# Reshaping a minibinder against an archaeal VOC family protein

Our story began with a phenylalanine on a loop of the target, a VOC family protein from Euryarchaeota. Side chains from the first and fourth helices of an 88-residue minibinder gathered around its ring.

Target sequence: MSAIVHFEIFCEQEERASKFYAELFGWKIERIPGTKYWNINTQEGAAGGLTHRFNPIQKIINYFGVPSVSKACSRVEELGGRVLVPRMAVAGAGYYALCKDSEGNIFGLWEEDPEAWHQALL

Starting binder: SEEERKRLKRAEIHNRRLILAIAMFVSEKSDEALEEYKRILENWQKSGDRSLEALKKALIAYVKKLIKEFPEDKDILKEILEDLEAIN

Predicted complex (target, then binder):
Amino acid sequence: MSAIVHFEIFCEQEERASKFYAELFGWKIERIPGTKYWNINTQEGAAGGLTHRFNPIQKIINYFGVPSVSKACSRVEELGGRVLVPRMAVAGAGYYALCKDSEGNIFGLWEEDPEAWHQALL
Amino acid sequence: SEEERKRLKRAEIHNRRLILAIAMFVSEKSDEALEEYKRILENWQKSGDRSLEALKKALIAYVKKLIKEFPEDKDILKEILEDLEAIN
């Protein structure tokens, strides 16, 4: 499946951006305690996140679900894109990578795997 | 414990957004800088110590190196460093 499974909205003022989207769409947007990251619950589609940007050109990242992040990353390079962050494990959940497409847009890849790095949890 | 599991998840989220911030920074400098950064991430994953604490230490050391190499960019790099150092 190669659909959007997660998205991230980057912003300069997290509470202002949270208020905007909560009022516009009725999303439930809650800060994860102890972080600068807000979870977005859209209730009807892909869940998202909202967080501070360090680079002023970074706007929104879509994450696409793929069967294999490793194979997708190789294909990104073949198609004229660039891998920025290689395959990274998220223990107990899966793997991600972050890439640029042929147009310079940043996007994410996600592979769901509940068995990812179970050793790292020991 | 449930509390330890929640803390680890929060640390992973914090690390991920900072991993991206560093990648975007170095990708704008050179292909060589990006490849060096990618090797750091890959080596951590292959190491015998794949803990989030080991990753955090590696990223802090690398950002400190970037501050020395790119003093004109110290403000954004110090902001990234401060966020890295704040992760528990």

That phenylalanine was the target's F54. The binder's first helix also ran past the loop around target T35 and across a strand surface, while its second helix followed target R82 to A89.

Every structure and outcome here was computed by a predictive model, and none was measured. Each mutant was compared with the working design, meaning the best so far. All mutations were in the binder.

## 1. H14→Y

H14→Y left the ranking about where it was. The first-helix histidine had rested against target T35, and tyrosine kept that contact while reaching K36. Either ring apparently suited this loop, and we kept histidine.

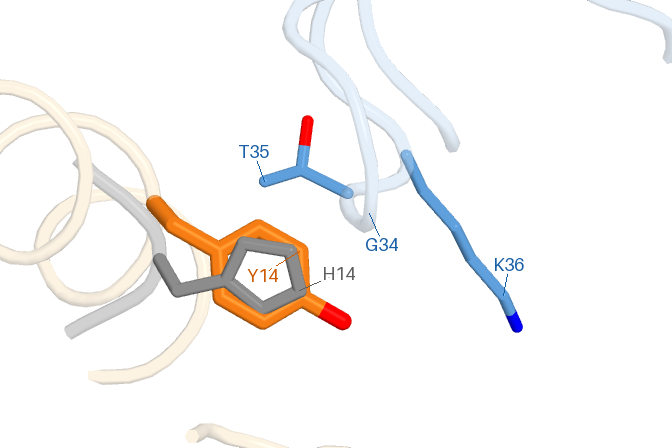
H14→Y beside target G34, T35 and K36, with the old side chain gray, the new one orange and target residues blue. Here and below, any dashes link polar atoms that lie close in one sampled model; the discussion ignores those that don't recur across predictions.

## 2. H14→E

With H14→E, predicted binding was much weaker. Glutamate found no stable partner in place of target T35, the binder shifted, and its L18 left target F54. In this setting, the flexible acid seemed unable to hold the loop as a ring had.

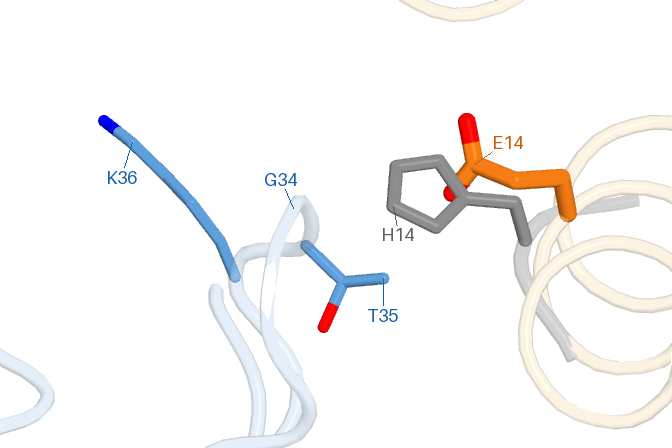
H14→E near target G34, T35 and K36.

## 3. I13→L

I13→L ranked level with the working design and was not kept. Both first-helix side chains lay against target Y37, suggesting that hydrophobic bulk mattered more than where it branched.

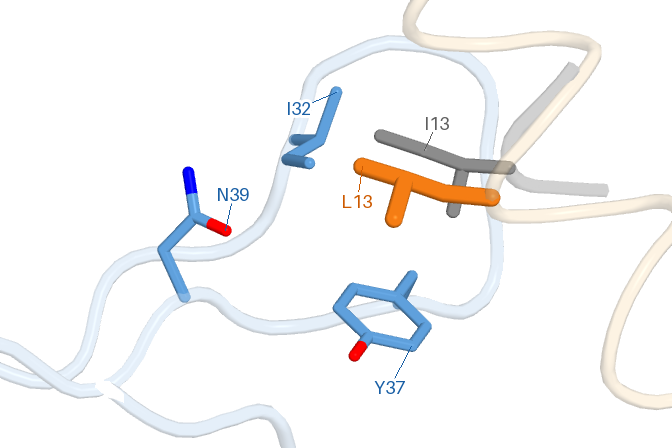
I13→L with target I32, Y37 and N39.

## 4. E12→P

E12→P was computed to be roughly neutral. Proline retained the first helix's contact with target V90 but gave up glutamate's hydrogen bond to the A91 backbone. That bond looked dispensable here, though glutamate stayed.

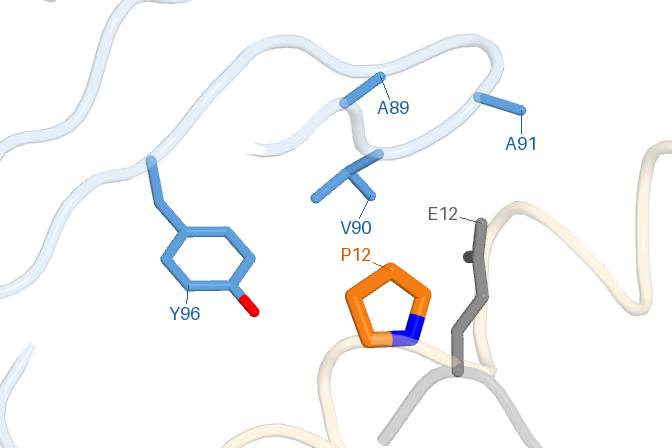
E12→P with target A89, V90, A91 and Y96.

## 5. H14→N

H14→N ranked far lower. Asparagine only grazed target G34 and T35, and the binder moved, pulling its R17 and L18 off target F54. As with glutamate, losing a steady hold on T35 accompanied disruption farther along the helix.

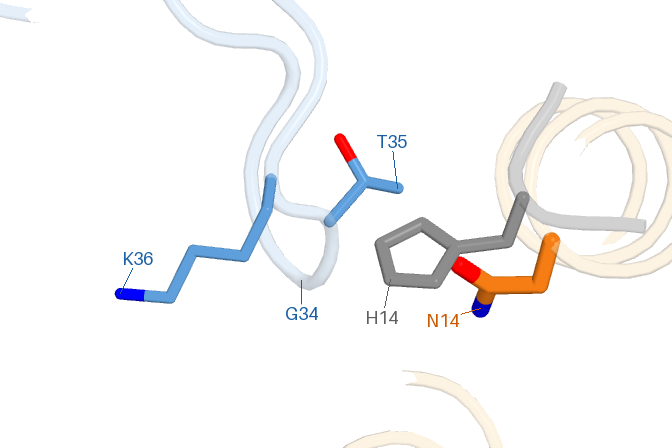
H14→N near target G34, T35 and K36.

## 6. A23→D

A23→D was computed to be strongly unfavorable. The first-helix alanine had sat against target L84, and with aspartate the model could not place the binder reliably. Forcing a larger, charged group against a leucine was a plausible cause.

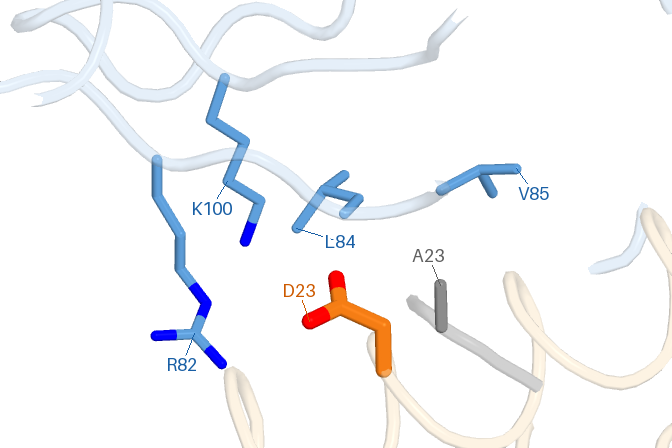
A23→D with target R82, L84, V85 and K100.

## 7. R50→K

Predicted binding fell sharply with R50→K. This binder loop arginine had leaned on target W117, whereas lysine made no lasting contact, and binder Q45 also left target M88. Charge was conserved, so arginine's flat guanidinium, well suited to aromatic rings, may have been what mattered.

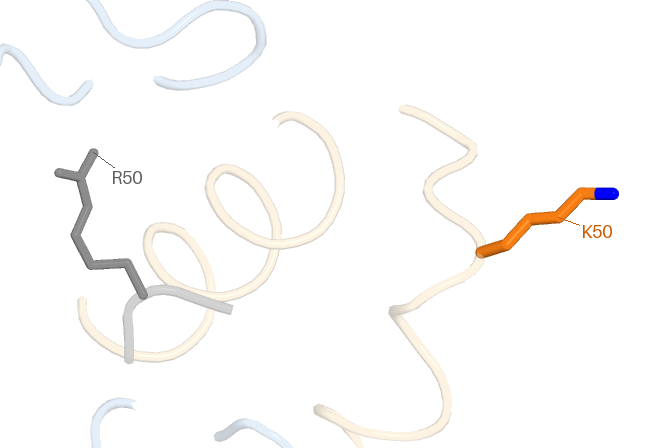
R50→K, with the old binder laid onto the new pose and no target residue near enough to draw.

## 8. E79→K

E79→K hardly moved the ranking, despite reversing a charge on the fourth helix. The hydrogen bond to target H52 disappeared, but lysine still lay against F54, which may have been enough. We retained glutamate.

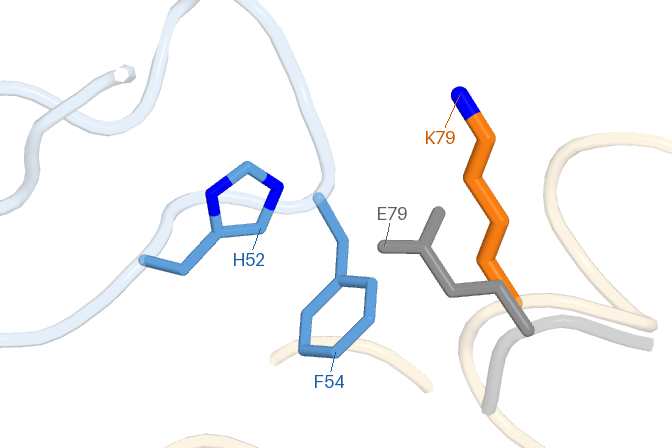
E79→K beside target H52 and F54.

## 9. I80→G

For I80→G, predicted binding was weaker. Isoleucine had pressed against target F54; glycine scarcely reached it, and binder I76, a turn away, lost the ring too. Removing the side chain probably opened the hydrophobic pocket and may have loosened the fourth helix.

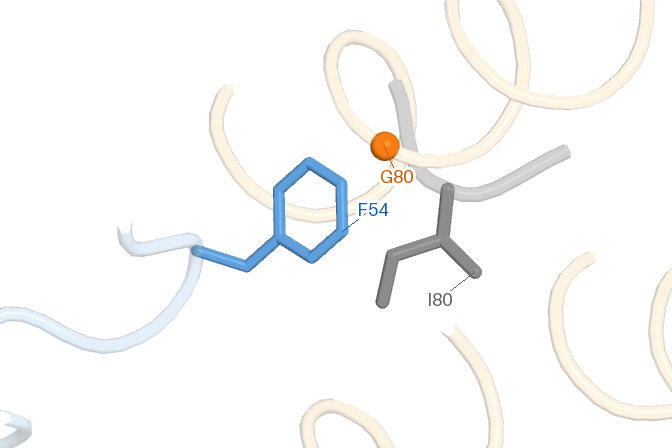
I80→G beside target F54.

## 10. A23→G

A23→G ranked higher and became the working design. Without alanine's methyl group, the position only brushed target L84 and V85. Elsewhere, binder I13 gained target I32 and T35, while binder R16 lost its salt bridge to target E8. Together with the aspartate result, this suggested a tight spot where less bulk let the helix settle differently.

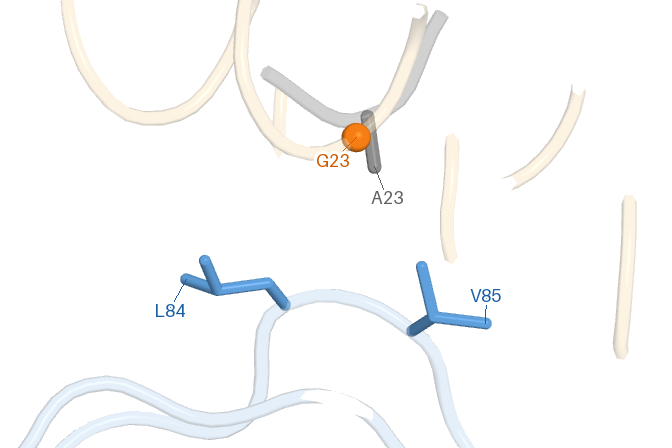
A23→G beside target L84 and V85.

## 11. H14→E

H14→E, now in the G23 background, was computed to be favorable and was carried forward. Histidine had touched target T35 and hydrogen-bonded to the G34 backbone. Glutamate kept T35 and bonded to the K36 backbone instead, while binder M24 gained target F10.

This same mutation had ranked far lower before. Glycine at 23 presumably let the helix sit where glutamate could engage the loop.

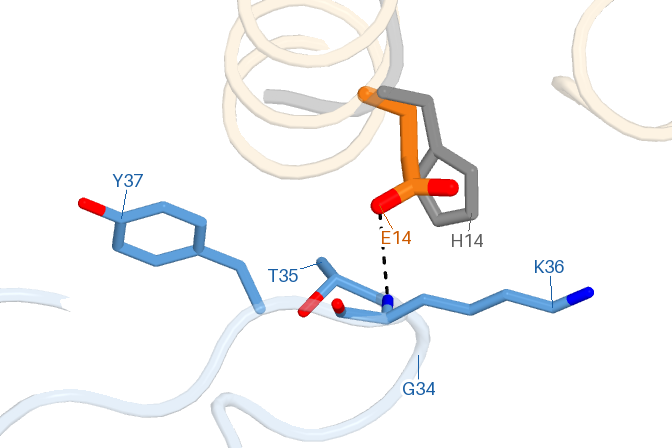
H14→E with target G34, T35, K36 and Y37.

## 12. E12→G

E12→G ranked far below the working design. Glutamate had hydrogen-bonded to the target's A91 backbone, and the glycine mutant had no dependable placement. Since proline had earlier dropped that bond harmlessly, added flexibility or the lack of any side chain seemed likelier causes, although the background also differed.

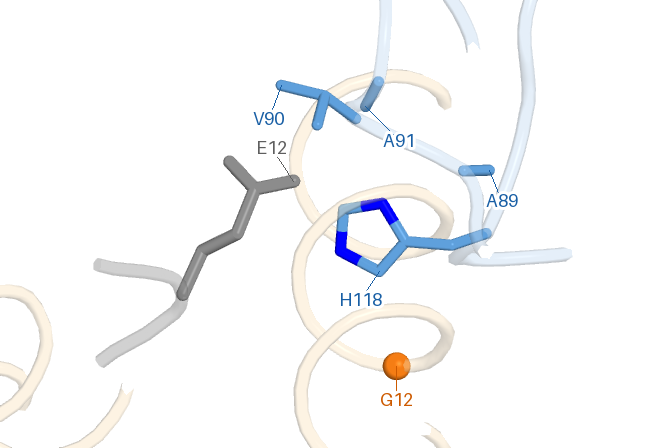
E12→G laid onto the earlier design's pose, with target A89, V90, A91 and H118.

## 13. E79→N

Predicted binding was far weaker with E79→N. Glutamate had touched target H52 and F54 and hydrogen-bonded to the histidine; asparagine left the whole complex uncertain. Lysine had managed without that bond, so asparagine's shorter reach or poorer fit to a helix may have been responsible.

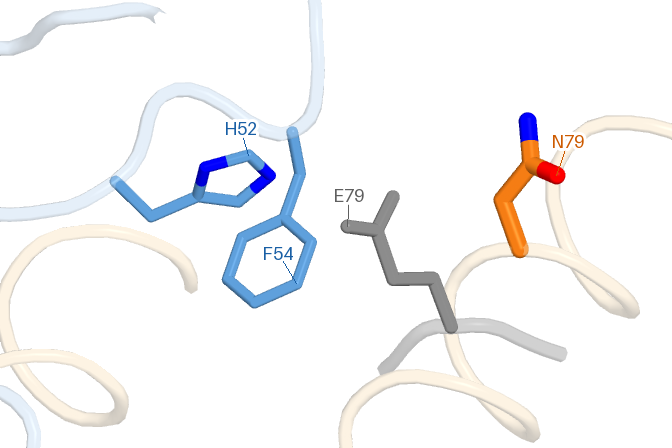
E79→N laid onto the earlier design's pose, with target H52 and F54.

## 14. R10→Y

R10→Y was computed to be highly unfavorable. Arginine, early in the first helix, had lain along target G34 and T35. Tyrosine kept only T35, and the binder adopted a different pose. A rigid ring perhaps could not follow the loop as the flexible arginine did.

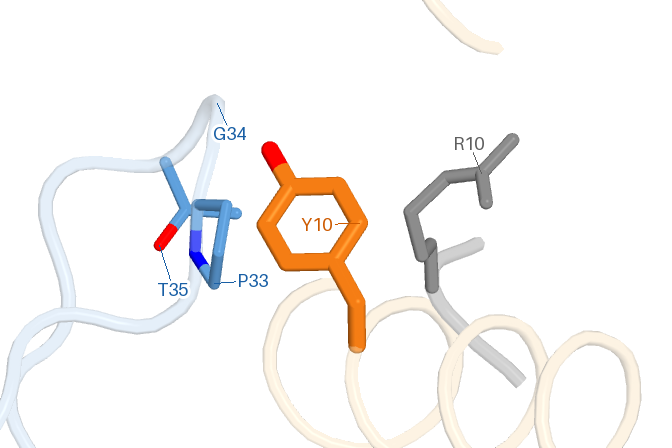
R10→Y with target P33, G34 and T35.

## 15. D83→E

D83→E made no appreciable difference to the ranking, so aspartate remained. Both fourth-helix acids touched target F54 and formed a salt bridge with K36, whose flexible lysine chain could presumably accommodate either length.

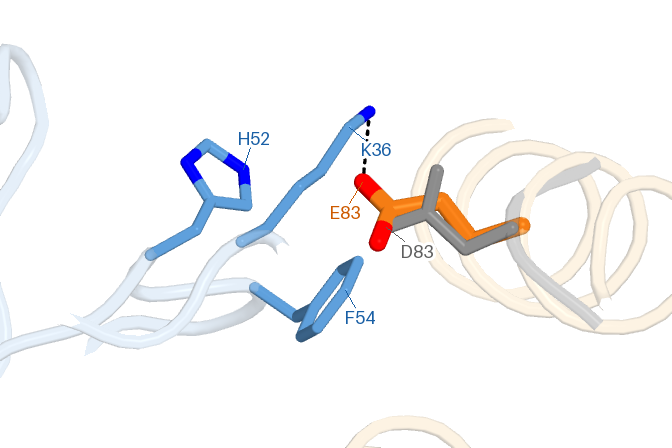
D83→E with target K36, H52 and F54.

## 16. E79→W

With E79→W, predicted binding was essentially unchanged, and we stayed with glutamate. Tryptophan lost the hydrogen bond but still covered target H52 and F54. Glutamate, lysine and tryptophan all reach farther than asparagine, which supported length over charge as the requirement.

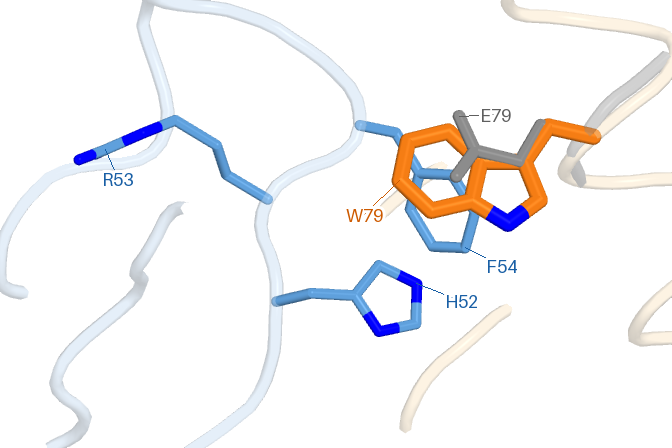
E79→W with target H52, R53 and F54.

## 17. R16→K

R16→K ranked alongside the working design and was set aside. Lysine preserved this first-helix position's contact with target Y96, adding V90 and a salt bridge to E8. The contacts did not explain why those additions brought no gain.

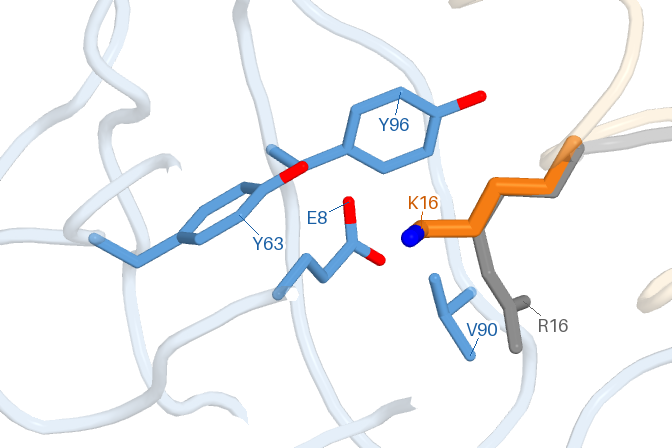
R16→K with target E8, Y63, V90 and Y96.

## 18. Q45→E

Q45→E was computed to be neither favorable nor unfavorable, and was not adopted. The second-helix glutamine had touched target M88 and hydrogen-bonded to the R87 backbone. Glutamate bonded to the A89 backbone instead, apparently an even exchange.

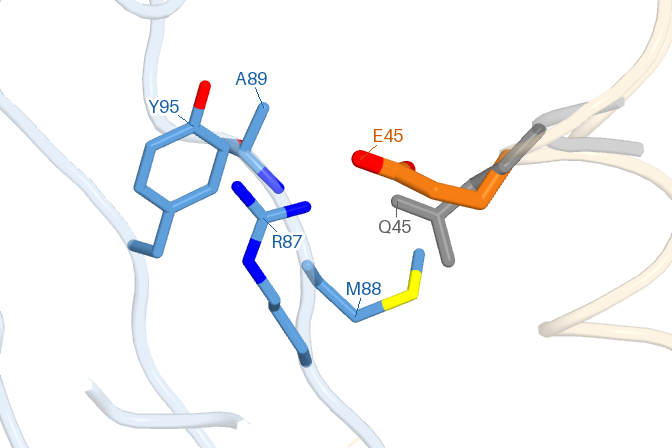
Q45→E with target R87, M88, A89 and Y95.

## 19. D31→E

D31→E ranked much lower. The second-helix aspartate had formed a salt bridge with target R82, but glutamate held no consistent contact. The binder shifted, separating its E14 from the target's K36 backbone and its L18 from F54. Unlike position 83, this site seemed to depend on the acid's length.

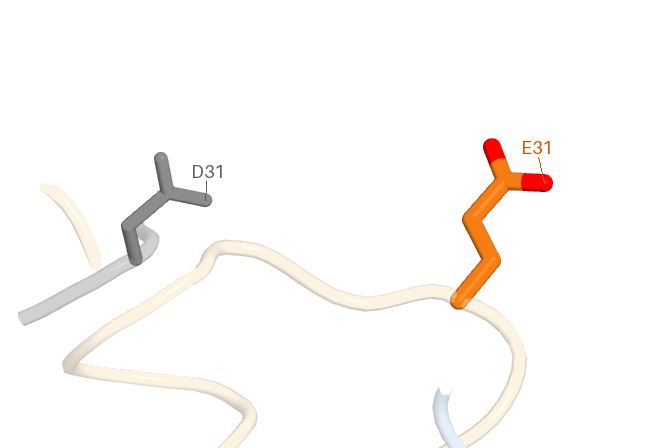
D31→E, with the old binder laid onto the new pose and no target residue near enough to draw.

## What the predictions favored

The best design carried A23→G + H14→E. It ranked far higher than the start, and its interface was predicted with confidence.

Final binder: SEEERKRLKRAEIENRRLILAIGMFVSEKSDEALEEYKRILENWQKSGDRSLEALKKALIAYVKKLIKEFPEDKDILKEILEDLEAIN

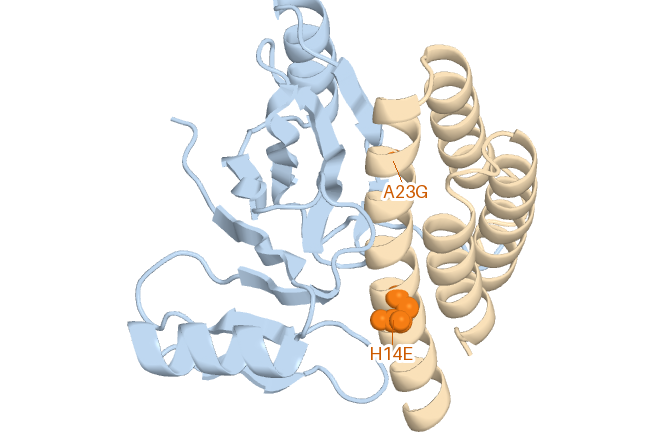
The final complex, with the target pale blue, the binder pale orange and side chains that differ from the start as orange spheres.

Around target F54, the predictions favored a hydrophobic pocket, formed by binder L18, A21, I76 and I80, with a long side chain at 79 and either acid at 83 to meet target K36. Along the target's T35 loop, they favored arginine at 10, isoleucine or leucine at 13, and a residue at 14 that stayed on T35. Glutamate did so only in the G23 background.

Across the target's strands, binder I19, L20 and M24 supplied hydrophobic contacts, while the second helix laid L34, L41 and W44 along target R82 to M88. These positions were never varied, so their importance was inferred from the structure alone. The comparisons favored glycine at 23 beside target L84, aspartate at 31 opposite target R82, and arginine at 50, although its W117 contact was absent from the final model.

The changes to avoid, by these predictions, were aspartate at 23, glycine at 12 or 80, asparagine at 14 or 79, tyrosine at 10, and the seemingly mild D31→E and R50→K.